# Shaping a nanobody interface against glutaredoxin

This site on glutaredoxin, a small thiol-disulfide redox protein, poses a mixed chemical problem. Its helices present aromatic, aliphatic and acidic side chains, while the neighbouring loops offer polar groups and open backbone. A binder has to cover the nonpolar surface while making up for the hydrogen bonds to water that polar atoms lose on burial.

Target sequence: MSSTQPEIIIYATKTCPFCTMAKSLLDGKGLTYDVIDVGTDRSMWQELQEKTGRNTVPQVFVGEQHIGGFDDLSAADRSGELDQILAK

Starting nanobody (VHH): QGQLVESGGGLVQPGGSLRLSCADAGDISSETALAWYRQAPGKERELVARIFTAEFTEYADFVKGRFTISRDNAKSTLYLQMNSLKPEDTAMYYCARETYLMTLGVDTYWGQGTRVTVSA

Structure prediction before any mutation:
């Protein structure tokens, strides 16, 4: 496969400890990601809730695939599923 | 999802120990932490300890190593082991479930409280 790393996005707030943990996990794997601060944008809250069924942070996406929050990200990493998703 | 039910409070001498329990506390998750707060008469409710995951805890400065927050995942029960108790620890102690929202921070669900009295 000739593609580079898929886009990783974390929807977060500035003070959420689980958001910090999600960032630390990705940093430890040497991955790059964008952080979108959702704490003050009400239109973004509705959009994310519709896309994910969640009203909590963090919410992690790899490309169009919703991974979930920190526990979902951590589980995907431990199982090797995250590496498989990234290789697509 | 059950009600948060605290127990284990009571009267104890200074230097004594108590173990508080919170039944049906739920699981720790990527969006939910569990905590103990306390409120003395005439004072504001204040954080005592918080557990985010099995690996990460926070304690208020006044705890100074005397209290330990823990969780039994099999029983869905949150604990606070309180050692070296002082009269200033006298308060109602509340279990809380805290959910980190994308909107305005933290949504908190409170238990009813258990009373701790530390007196000579």
């Amino acid at each position: 496969m000739s593609s580079t790393q898929p886009e990783i996005i974390i929807y977060a707030t500035k003070t959420c400890p689980f958001c910090t943990m999600a960032k630390s996990l990705l940093d430890g794997k040497g991955l790059t990601y964008d952080v979108i601060d959702v704490g003050t944008d009400r239109s973004m809250w509705q959009e994310l809730q519709e896309k994910t069924g969640r009203n909590t942070v963090p919410q992690v996406f790899v490309g169009e695939q919703h991974i979930g929050g920190f526990d979902d990200l951590s589980a995907a990493d431990r199982s090797g599923e995250l590496d498989q998703i990234l290789a697509k | 999802q059950g009600q948060l039910v605290e127990s284990g409070g009571g009267l104890v001498q200074p230097g004594g120990s108590l173990r508080l329990s919170c039944a049906d506390a739920g699981d720790i998750s990527s969006e939910t932490a569990l905590a103990w707060y306390r409120q003395a008469p005439g004072k504001e409710r204040e954080l005592v300890a918080r557990i985010f995951t099995a690996e990460f805890t926070e304690y208020a400065d006044f705890v100074k190593g005397r209290f330990t927050i823990s969780r039994d995942n099999a029983k869905s029960t949150l604990y606070l082991q309180m050692n070296s108790l002082k009269p200033e620890d006298t308060a109602m102690y509340y279990c809380a479930r805290e959910t980190y929202l994308m909107t305005l921070g933290v949504d908190t669900y409170w238990g009813q409280g258990t009373r701790v009295t530390v007196s000579a």

Numbering is sequential along each chain and follows no antibody scheme. Every structure and binding outcome here is computed; nothing is measured. Each mutant is built on and compared with the reference, the best design so far, and its edits carry forward only if it becomes the new reference.

## 1. Position 102

The first mutant changes methionine 102 to glutamine in the binder's CDR3. Met102 rests against the target's Trp45, Leu48, Asn55 and Thr56, and its backbone hydrogen bonds to Trp45 and the Asn55 backbone.

Our model suggests that the edit hinders recognition of the target. No reliable pose emerges. Glutamine is about as long as methionine, so the likely cost is placing a polar amide against nonpolar side chains.

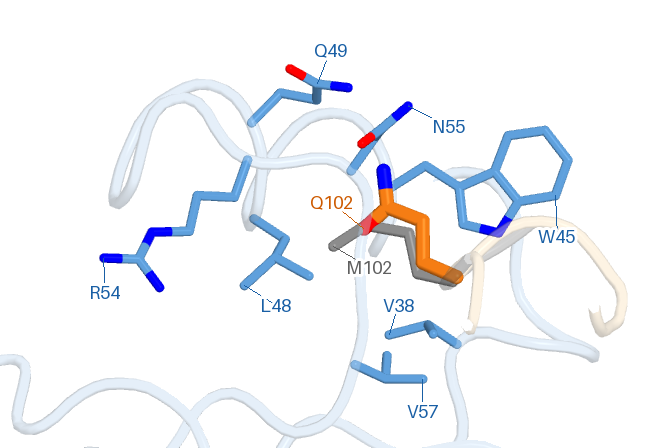
Methionine 102 to glutamine, with the old side chain gray, the new one orange and target residues, including Trp45, Leu48 and Asn55, blue. These views use one predicted model apiece and draw its polar contacts as dashes; a bond that most other predictions lack is treated as absent in the text.

## 2. Position 100

This edit is tyrosine 100 to valine, also in CDR3. Tyr100 covers the target's Cys16, Pro17 and Phe18 and shares a backbone hydrogen bond with Val57.

The predicted binding verdict is that the mutant worsens. Its placement is uncertain, but a short, branched valine probably cannot span the surface that the ring covers.

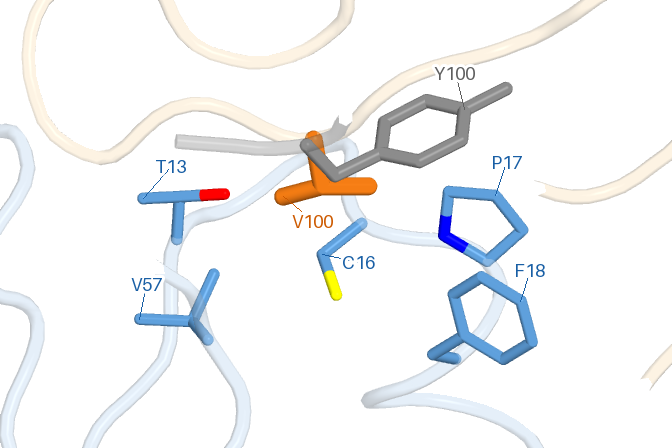
Tyrosine 100 to valine, with target Cys16, Pro17, Phe18 and Val57.

## 3. Position 32

In CDR1, the edit is threonine 32 to isoleucine. Thr32 only grazes the target's Phe18.

Introduced into the binder, isoleucine gives a predicted affinity that is essentially conserved. It too only grazes Phe18, so extra hydrophobic bulk seems to find little to cover here.

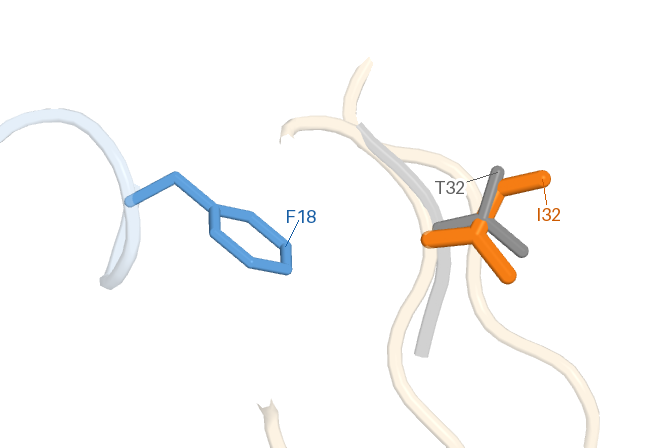
Threonine 32 to isoleucine, with target Phe18.

## 4. Positions 30 and 101

This mutant combines serine 30 to asparagine with leucine 101 to tyrosine. Ser30 touches target Gly69 and Asp71, bonding to the latter through its own backbone, while Leu101 lies against target Asn55.

The pair leaves the binder's modelled hold about as it was. Asn30 trades the serine's contacts for a hydrogen bond to target Asp72, and Tyr101 reaches both Asn55 and Thr56 of the target. The edits may each be neutral, or they may cancel.

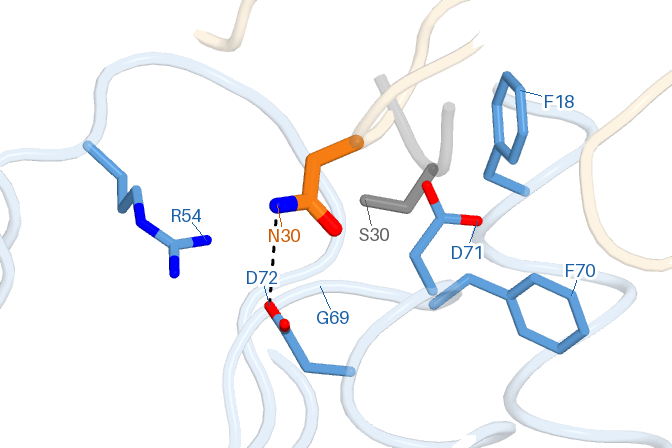
Serine 30 to asparagine, with target Gly69, Asp71 and Asp72.

## 5. Positions 102 and 103

The edits are methionine 102 to leucine and threonine 103 to proline. Both original residues contact target Trp45, and the methionine also reaches Leu48, Asn55 and Thr56.

The model says that the pair weakens the interface, and it offers no dependable pose. Branched leucine may fit less well than flexible methionine, or proline may distort the loop, but their effects cannot be separated.

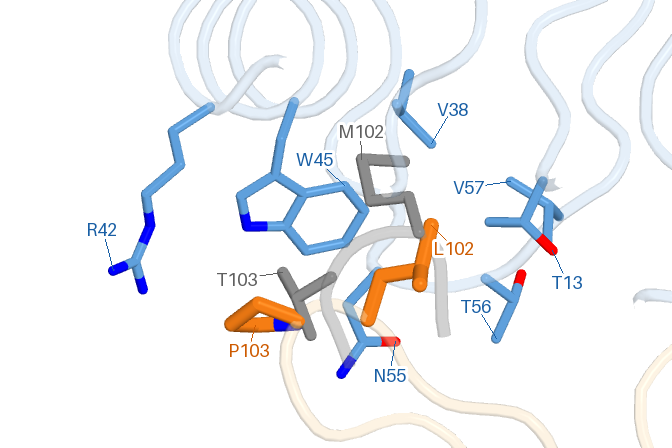
Methionine 102 to leucine and threonine 103 to proline, with target Trp45, Asn55 and Thr56.

## 6. Positions 31 and 100

Here glutamate 31 to glutamine accompanies tyrosine 100 to valine. Glu31 leans on target Thr56, and Tyr100 meets target Cys16, Pro17, Phe18 and Val57.

When both edits enter the reference, predicted binding is weakened. The new contacts are unresolved. Valine is already unfavorable alone, so this says little about glutamine.

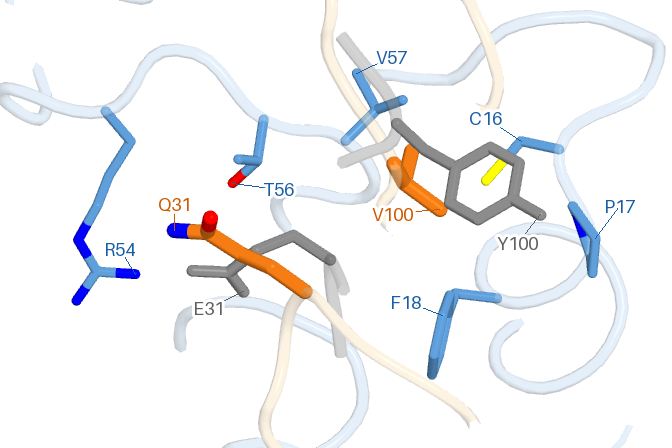
Tyrosine 100 to valine and glutamate 31 to glutamine, with target Pro17, Phe18 and Thr56.

## 7. Position 29

The edit is serine 29 to arginine in CDR1. Ser29 makes only glancing contact with target Phe18 and Asp71.

Our model suggests that arginine enhances recognition, and this mutant becomes the reference. Arg29 merely brushes Asp71, so direct contacts do not explain the gain. Longer-range attraction to the target's acidic Asp71 and Asp72 is one possibility.

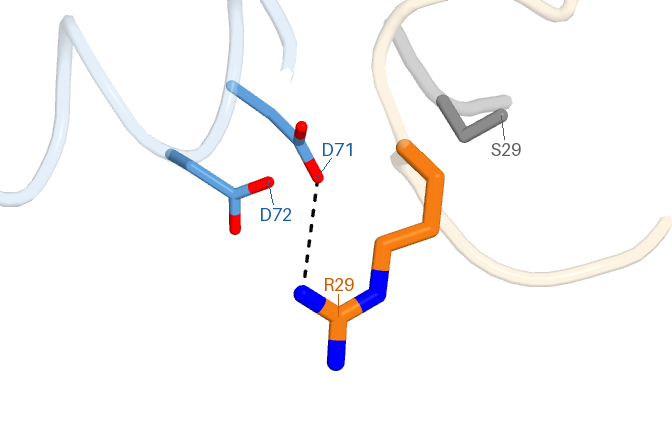
Serine 29 to arginine, with target Asp71 and Asp72.

## 8. Positions 52 and 100

This mutant changes phenylalanine 52 to histidine and tyrosine 100 to histidine. Phe52, in CDR2, sits on target Pro17, Phe18 and Met21, overlapping the patch under the binder's Tyr100.

The computed verdict is greatly worsened binding, with no trustworthy pose. Histidine keeps a ring at each position, but a smaller, more polar one that probably suits this hydrophobic patch poorly.

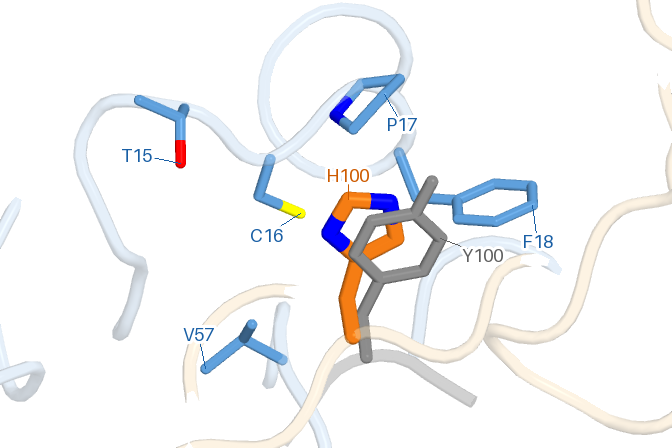
Tyrosine 100 to histidine, with target Cys16, Pro17 and Phe18.

## 9. Position 31

The edit is glutamate 31 to alanine. In the current reference, Glu31 hydrogen bonds to target Thr56 and touches Thr56 and Val57, but lies near the like charge of Asp71.

Introduced into the binder, alanine gives a predicted affinity that is compromised. Ala31 retains only packing against Thr56. Losing the hydrogen bond and the longer reach apparently outweighs any relief from repulsion.

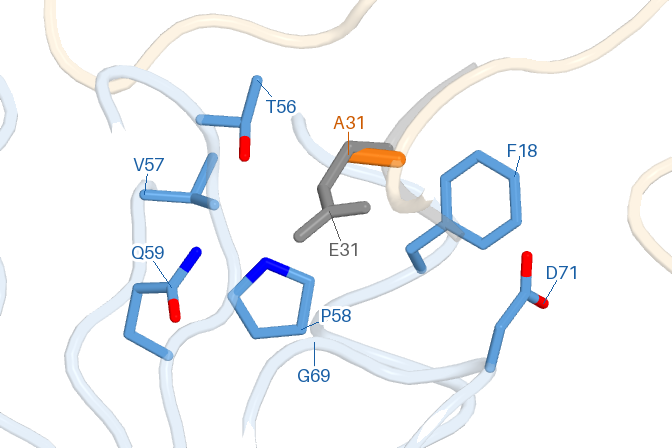
Glutamate 31 to alanine, with target Thr56, Val57 and Asp71.

## 10. Positions 56 and 104

The edits are phenylalanine 56 to tyrosine in CDR2 and leucine 104 to glycine in CDR3. The binder's Phe56 contacts target Met21, and Leu104 rests on target Thr13 and Gly39.

Together they leave the modelled hold tighter, and both pass into the new reference. Tyr56 still contacts Met21, while Gly104 scarcely reaches Thr13. These contacts do not account for the gain. Glycine might let CDR3 settle better, or the hydroxyl might suit an exposed edge, but neither edit is tested alone.

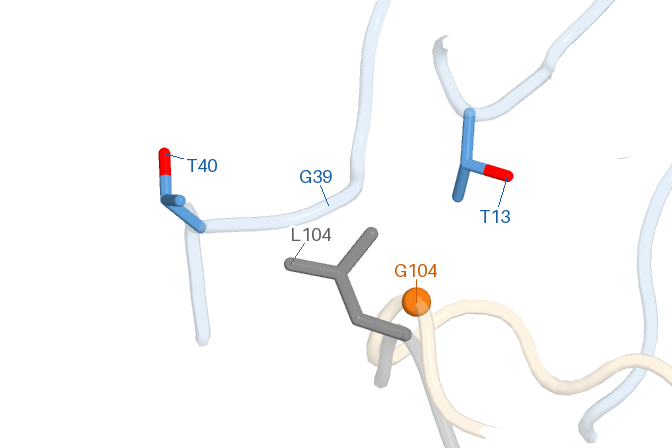
Leucine 104 to glycine, with target Thr13, Gly39 and Thr40.

## 11. Position 100

Tyrosine 100 to valine is now made in the updated reference. Tyr100 still covers target Cys16, Pro17 and Phe18 and pairs with the Val57 backbone.

The model says that the edit severely weakens the interface, and it cannot place the binder reliably. The changes elsewhere evidently do not make up for the missing ring.

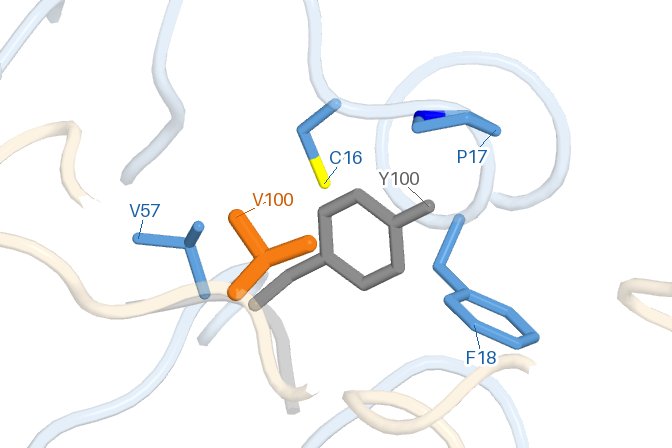
Tyrosine 100 to valine, with target Cys16, Pro17, Phe18 and Val57.

## 12. Positions 33 and 102

This mutant pairs alanine 33 to tyrosine with methionine 102 to tyrosine. Ala33 touches target Phe18, and Met102 lies against target Trp45, Leu48 and Asn55.

When the pair enters the reference, predicted binding is greatly weakened. Both tyrosines keep their predecessors' contacts, including the backbone hydrogen bonds at 102. Elsewhere, however, binder Phe52 loses target Met21 and binder Tyr100 loses target Phe18. Added bulk at either position may push these neighbours out of place.

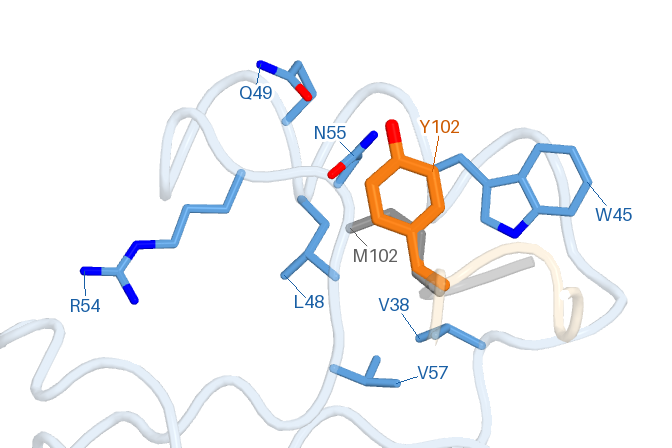
Methionine 102 to tyrosine, with target Trp45, Leu48 and Asn55.

## 13. Positions 100 and 103

The edits are tyrosine 100 to asparagine and threonine 103 to asparagine. Tyr100 spans target Cys16, Pro17 and Phe18, and Thr103 touches target Trp45.

Our model suggests that the pair strongly hinders recognition. Asn100 keeps the backbone bond to target Val57 but loses the ring's packing. Asn103 still touches Trp45, and binder Glu31 gains contact and a hydrogen bond with target Gly69. The lost packing is the likeliest cause, in line with the valine mutants, although the edit at 103 may contribute.

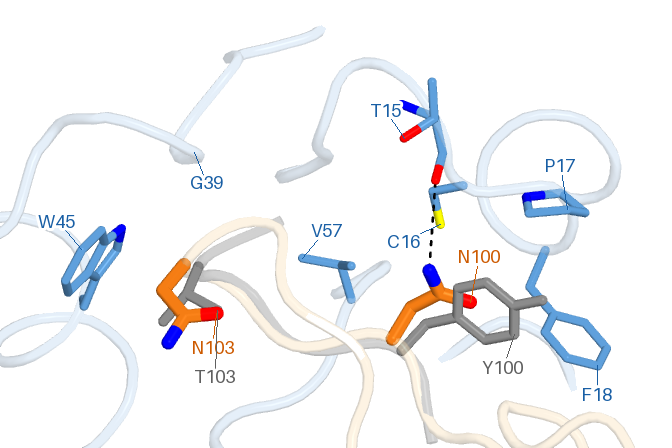
Tyrosine 100 to asparagine and threonine 103 to asparagine, with target Pro17, Phe18, Trp45 and Val57.

## 14. Position 31

This edit is glutamate 31 to threonine. In the present reference, Glu31 forms a salt bridge with target Arg54, hydrogen bonds to Thr56 and lies against Thr56 and Val57.

The predicted verdict for threonine is worsened binding. Thr31 preserves the packing but makes neither polar interaction, which suggests that simply occupying this space is not enough.

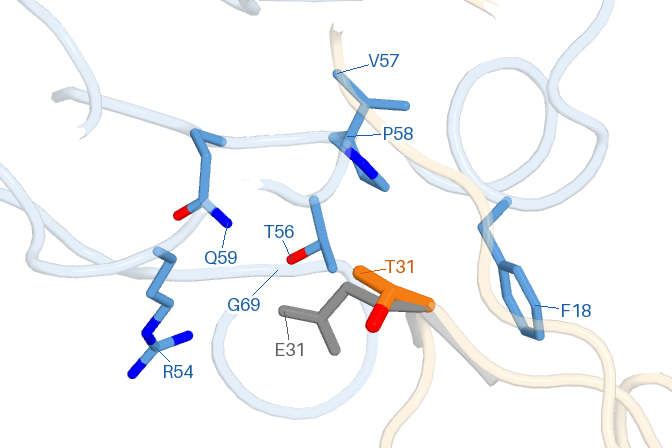
Glutamate 31 to threonine, with target Arg54, Thr56 and Val57.

## 15. Position 31

Glutamate 31 to leucine replaces the same side chain, with its links to target Arg54, Thr56 and Val57.

The edit leaves the computed hold looser than in the reference. Leu31 lies instead against target Gly69, Phe70 and Asp71. Its side chain cannot hydrogen bond, and the new packing apparently does not repay that loss.

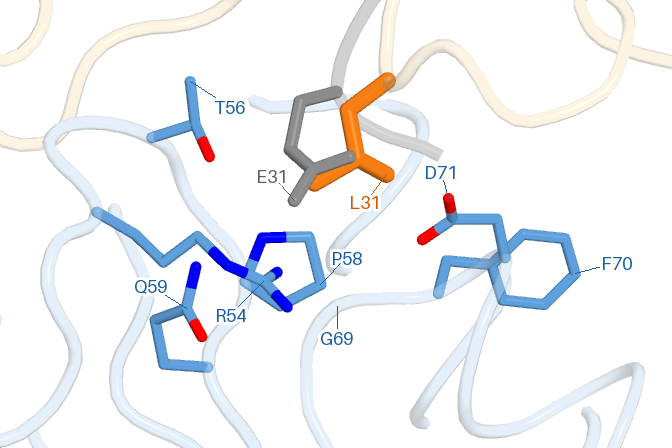
Glutamate 31 to leucine, with target Thr56, Gly69, Phe70 and Asp71.

## 16. Position 31

The edit is glutamate 31 to asparagine, again replacing the residue that engages target Arg54, Thr56 and Val57.

The model says that asparagine strengthens the interface, and the mutant becomes the reference. Asn31 keeps the Thr56 hydrogen bond and nestles against target Thr56, Val57 and Pro58. It also bonds to the backbones of target Val57, Pro58 and Phe70, while its own backbone bonds to Asp71. Binder Thr99 gains contact with Thr56 too.

A short, neutral amide can both donate and accept hydrogen bonds. That probably matches this backbone-lined site well enough to outweigh the lost salt bridge.

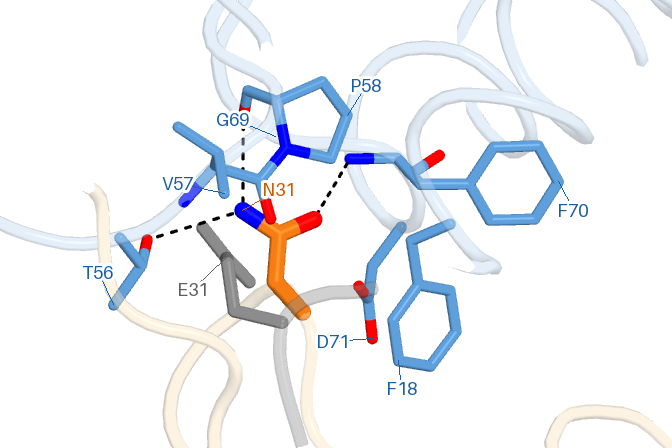
Glutamate 31 to asparagine, with target Thr56, Val57, Pro58, Phe70 and Asp71.

## 17. Positions 52 and 100

This mutant combines phenylalanine 52 to proline with tyrosine 100 to arginine. Both rings contact target Pro17 and Phe18, and the tyrosine also engages Cys16 and Val57.

When these edits enter the reference, expected binding is greatly weakened. No credible pose results. Proline may disturb CDR2, and arginine would bring a charge onto a largely nonpolar surface.

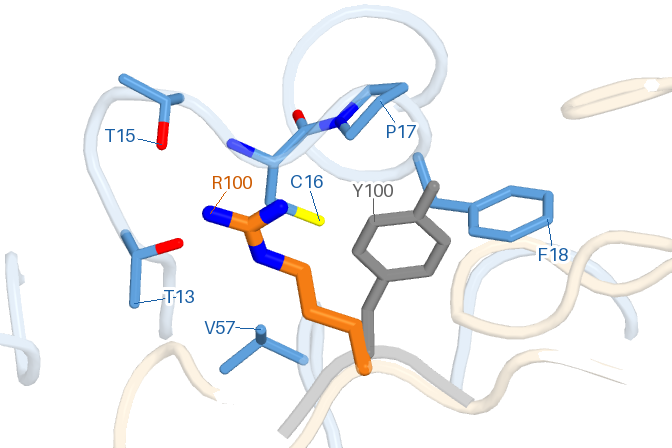
Tyrosine 100 to arginine, laid onto the earlier design's pose, with target Cys16, Pro17 and Phe18.

## 18. Position 52

The edit is phenylalanine 52 to leucine. In the reference, Phe52 rests on target Pro17 and Phe18.

Introduced into the reference, leucine leaves predicted binding essentially unchanged. Leu52 keeps those contacts and also reaches target Met21. Hydrophobic coverage seems to suffice here, with or without a ring.

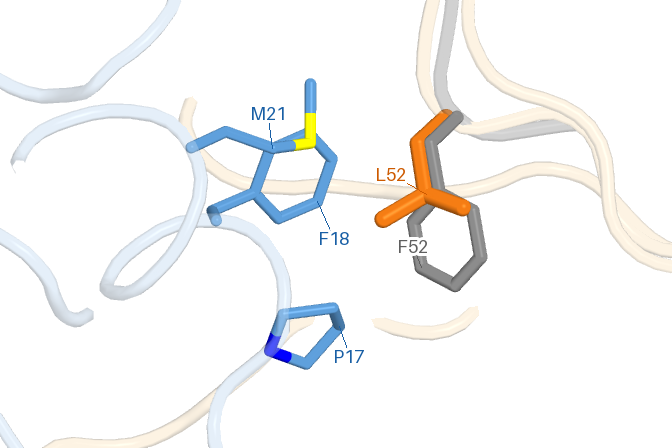
Phenylalanine 52 to leucine, with target Pro17, Phe18 and Met21.

## 19. Positions 52 and 103

Phenylalanine 52 to leucine now comes with threonine 103 to glycine. Phe52 contacts target Pro17 and Phe18, and Thr103 contacts target Trp45.

Our model suggests that the pair has little effect on recognition. Leu52 again adds target Met21, and Gly103 exchanges the Trp45 contact for a backbone bond with target Val38. Binder Met102 gains Val38 but loses its hydrogen bond to Trp45, while binder Leu101 picks up target Asn55. The gains and losses appear to balance.

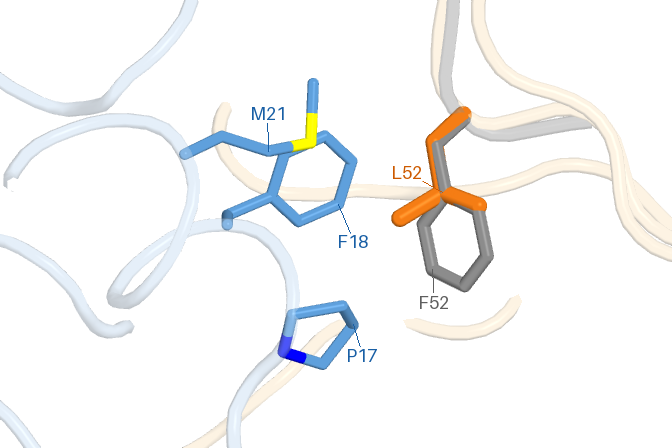
Phenylalanine 52 to leucine, with target Pro17, Phe18 and Met21.

## The best design and what the target favors

Mutant 16 is the best design overall, with predicted binding far better than that of the start. It carries serine 29 to arginine, glutamate 31 to asparagine, phenylalanine 56 to tyrosine and leucine 104 to glycine.

Final sequence: QGQLVESGGGLVQPGGSLRLSCADAGDIRSNTALAWYRQAPGKERELVARIFTAEYTEYADFVKGRFTISRDNAKSTLYLQMNSLKPEDTAMYYCARETYLMTGGVDTYWGQGTRVTVSA

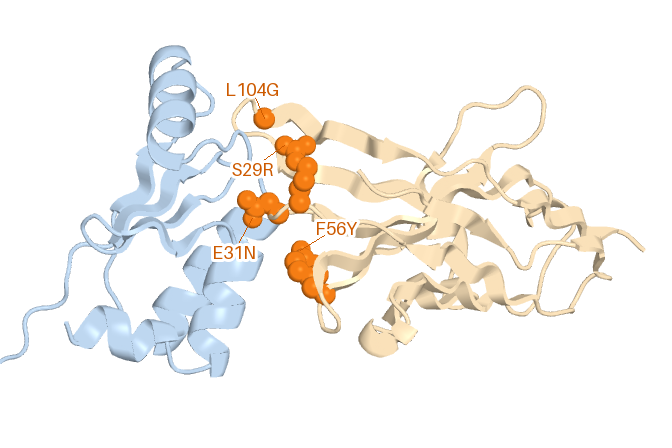
The final complex, with the target pale blue, the binder pale orange and the side chains that differ from the start as orange spheres.

The predictions favor an interface carried by binder positions 100, 102 and 31. Position 100 does best with tyrosine, whose broad ring covers target Cys16, Pro17 and Phe18 while its backbone pairs with Val57. Position 102 suits a flexible, nonpolar methionine against target Trp45 and Leu48. Position 31 favors a side chain that hydrogen bonds to target Thr56, above all asparagine, which also engages the surrounding backbone.

Around this core, binder position 52 accepts either phenylalanine or leucine against target Pro17 and Phe18, and position 29 prefers arginine to serine near the target's acidic residues. The binder's Tyr56 and Gly104 are favored as a pair. Its positions 30, 32, 101 and 103 tolerate some change without clear benefit.

The predictions argue against shrinking Tyr100, putting a polar amide at 102, or using alanine, threonine or leucine at 31. On the less direct evidence of paired edits, they also disfavor polar or charged replacements over the target's Pro17 and Phe18, proline at binder positions 52 or 103, and added bulk at 33 and 102 together.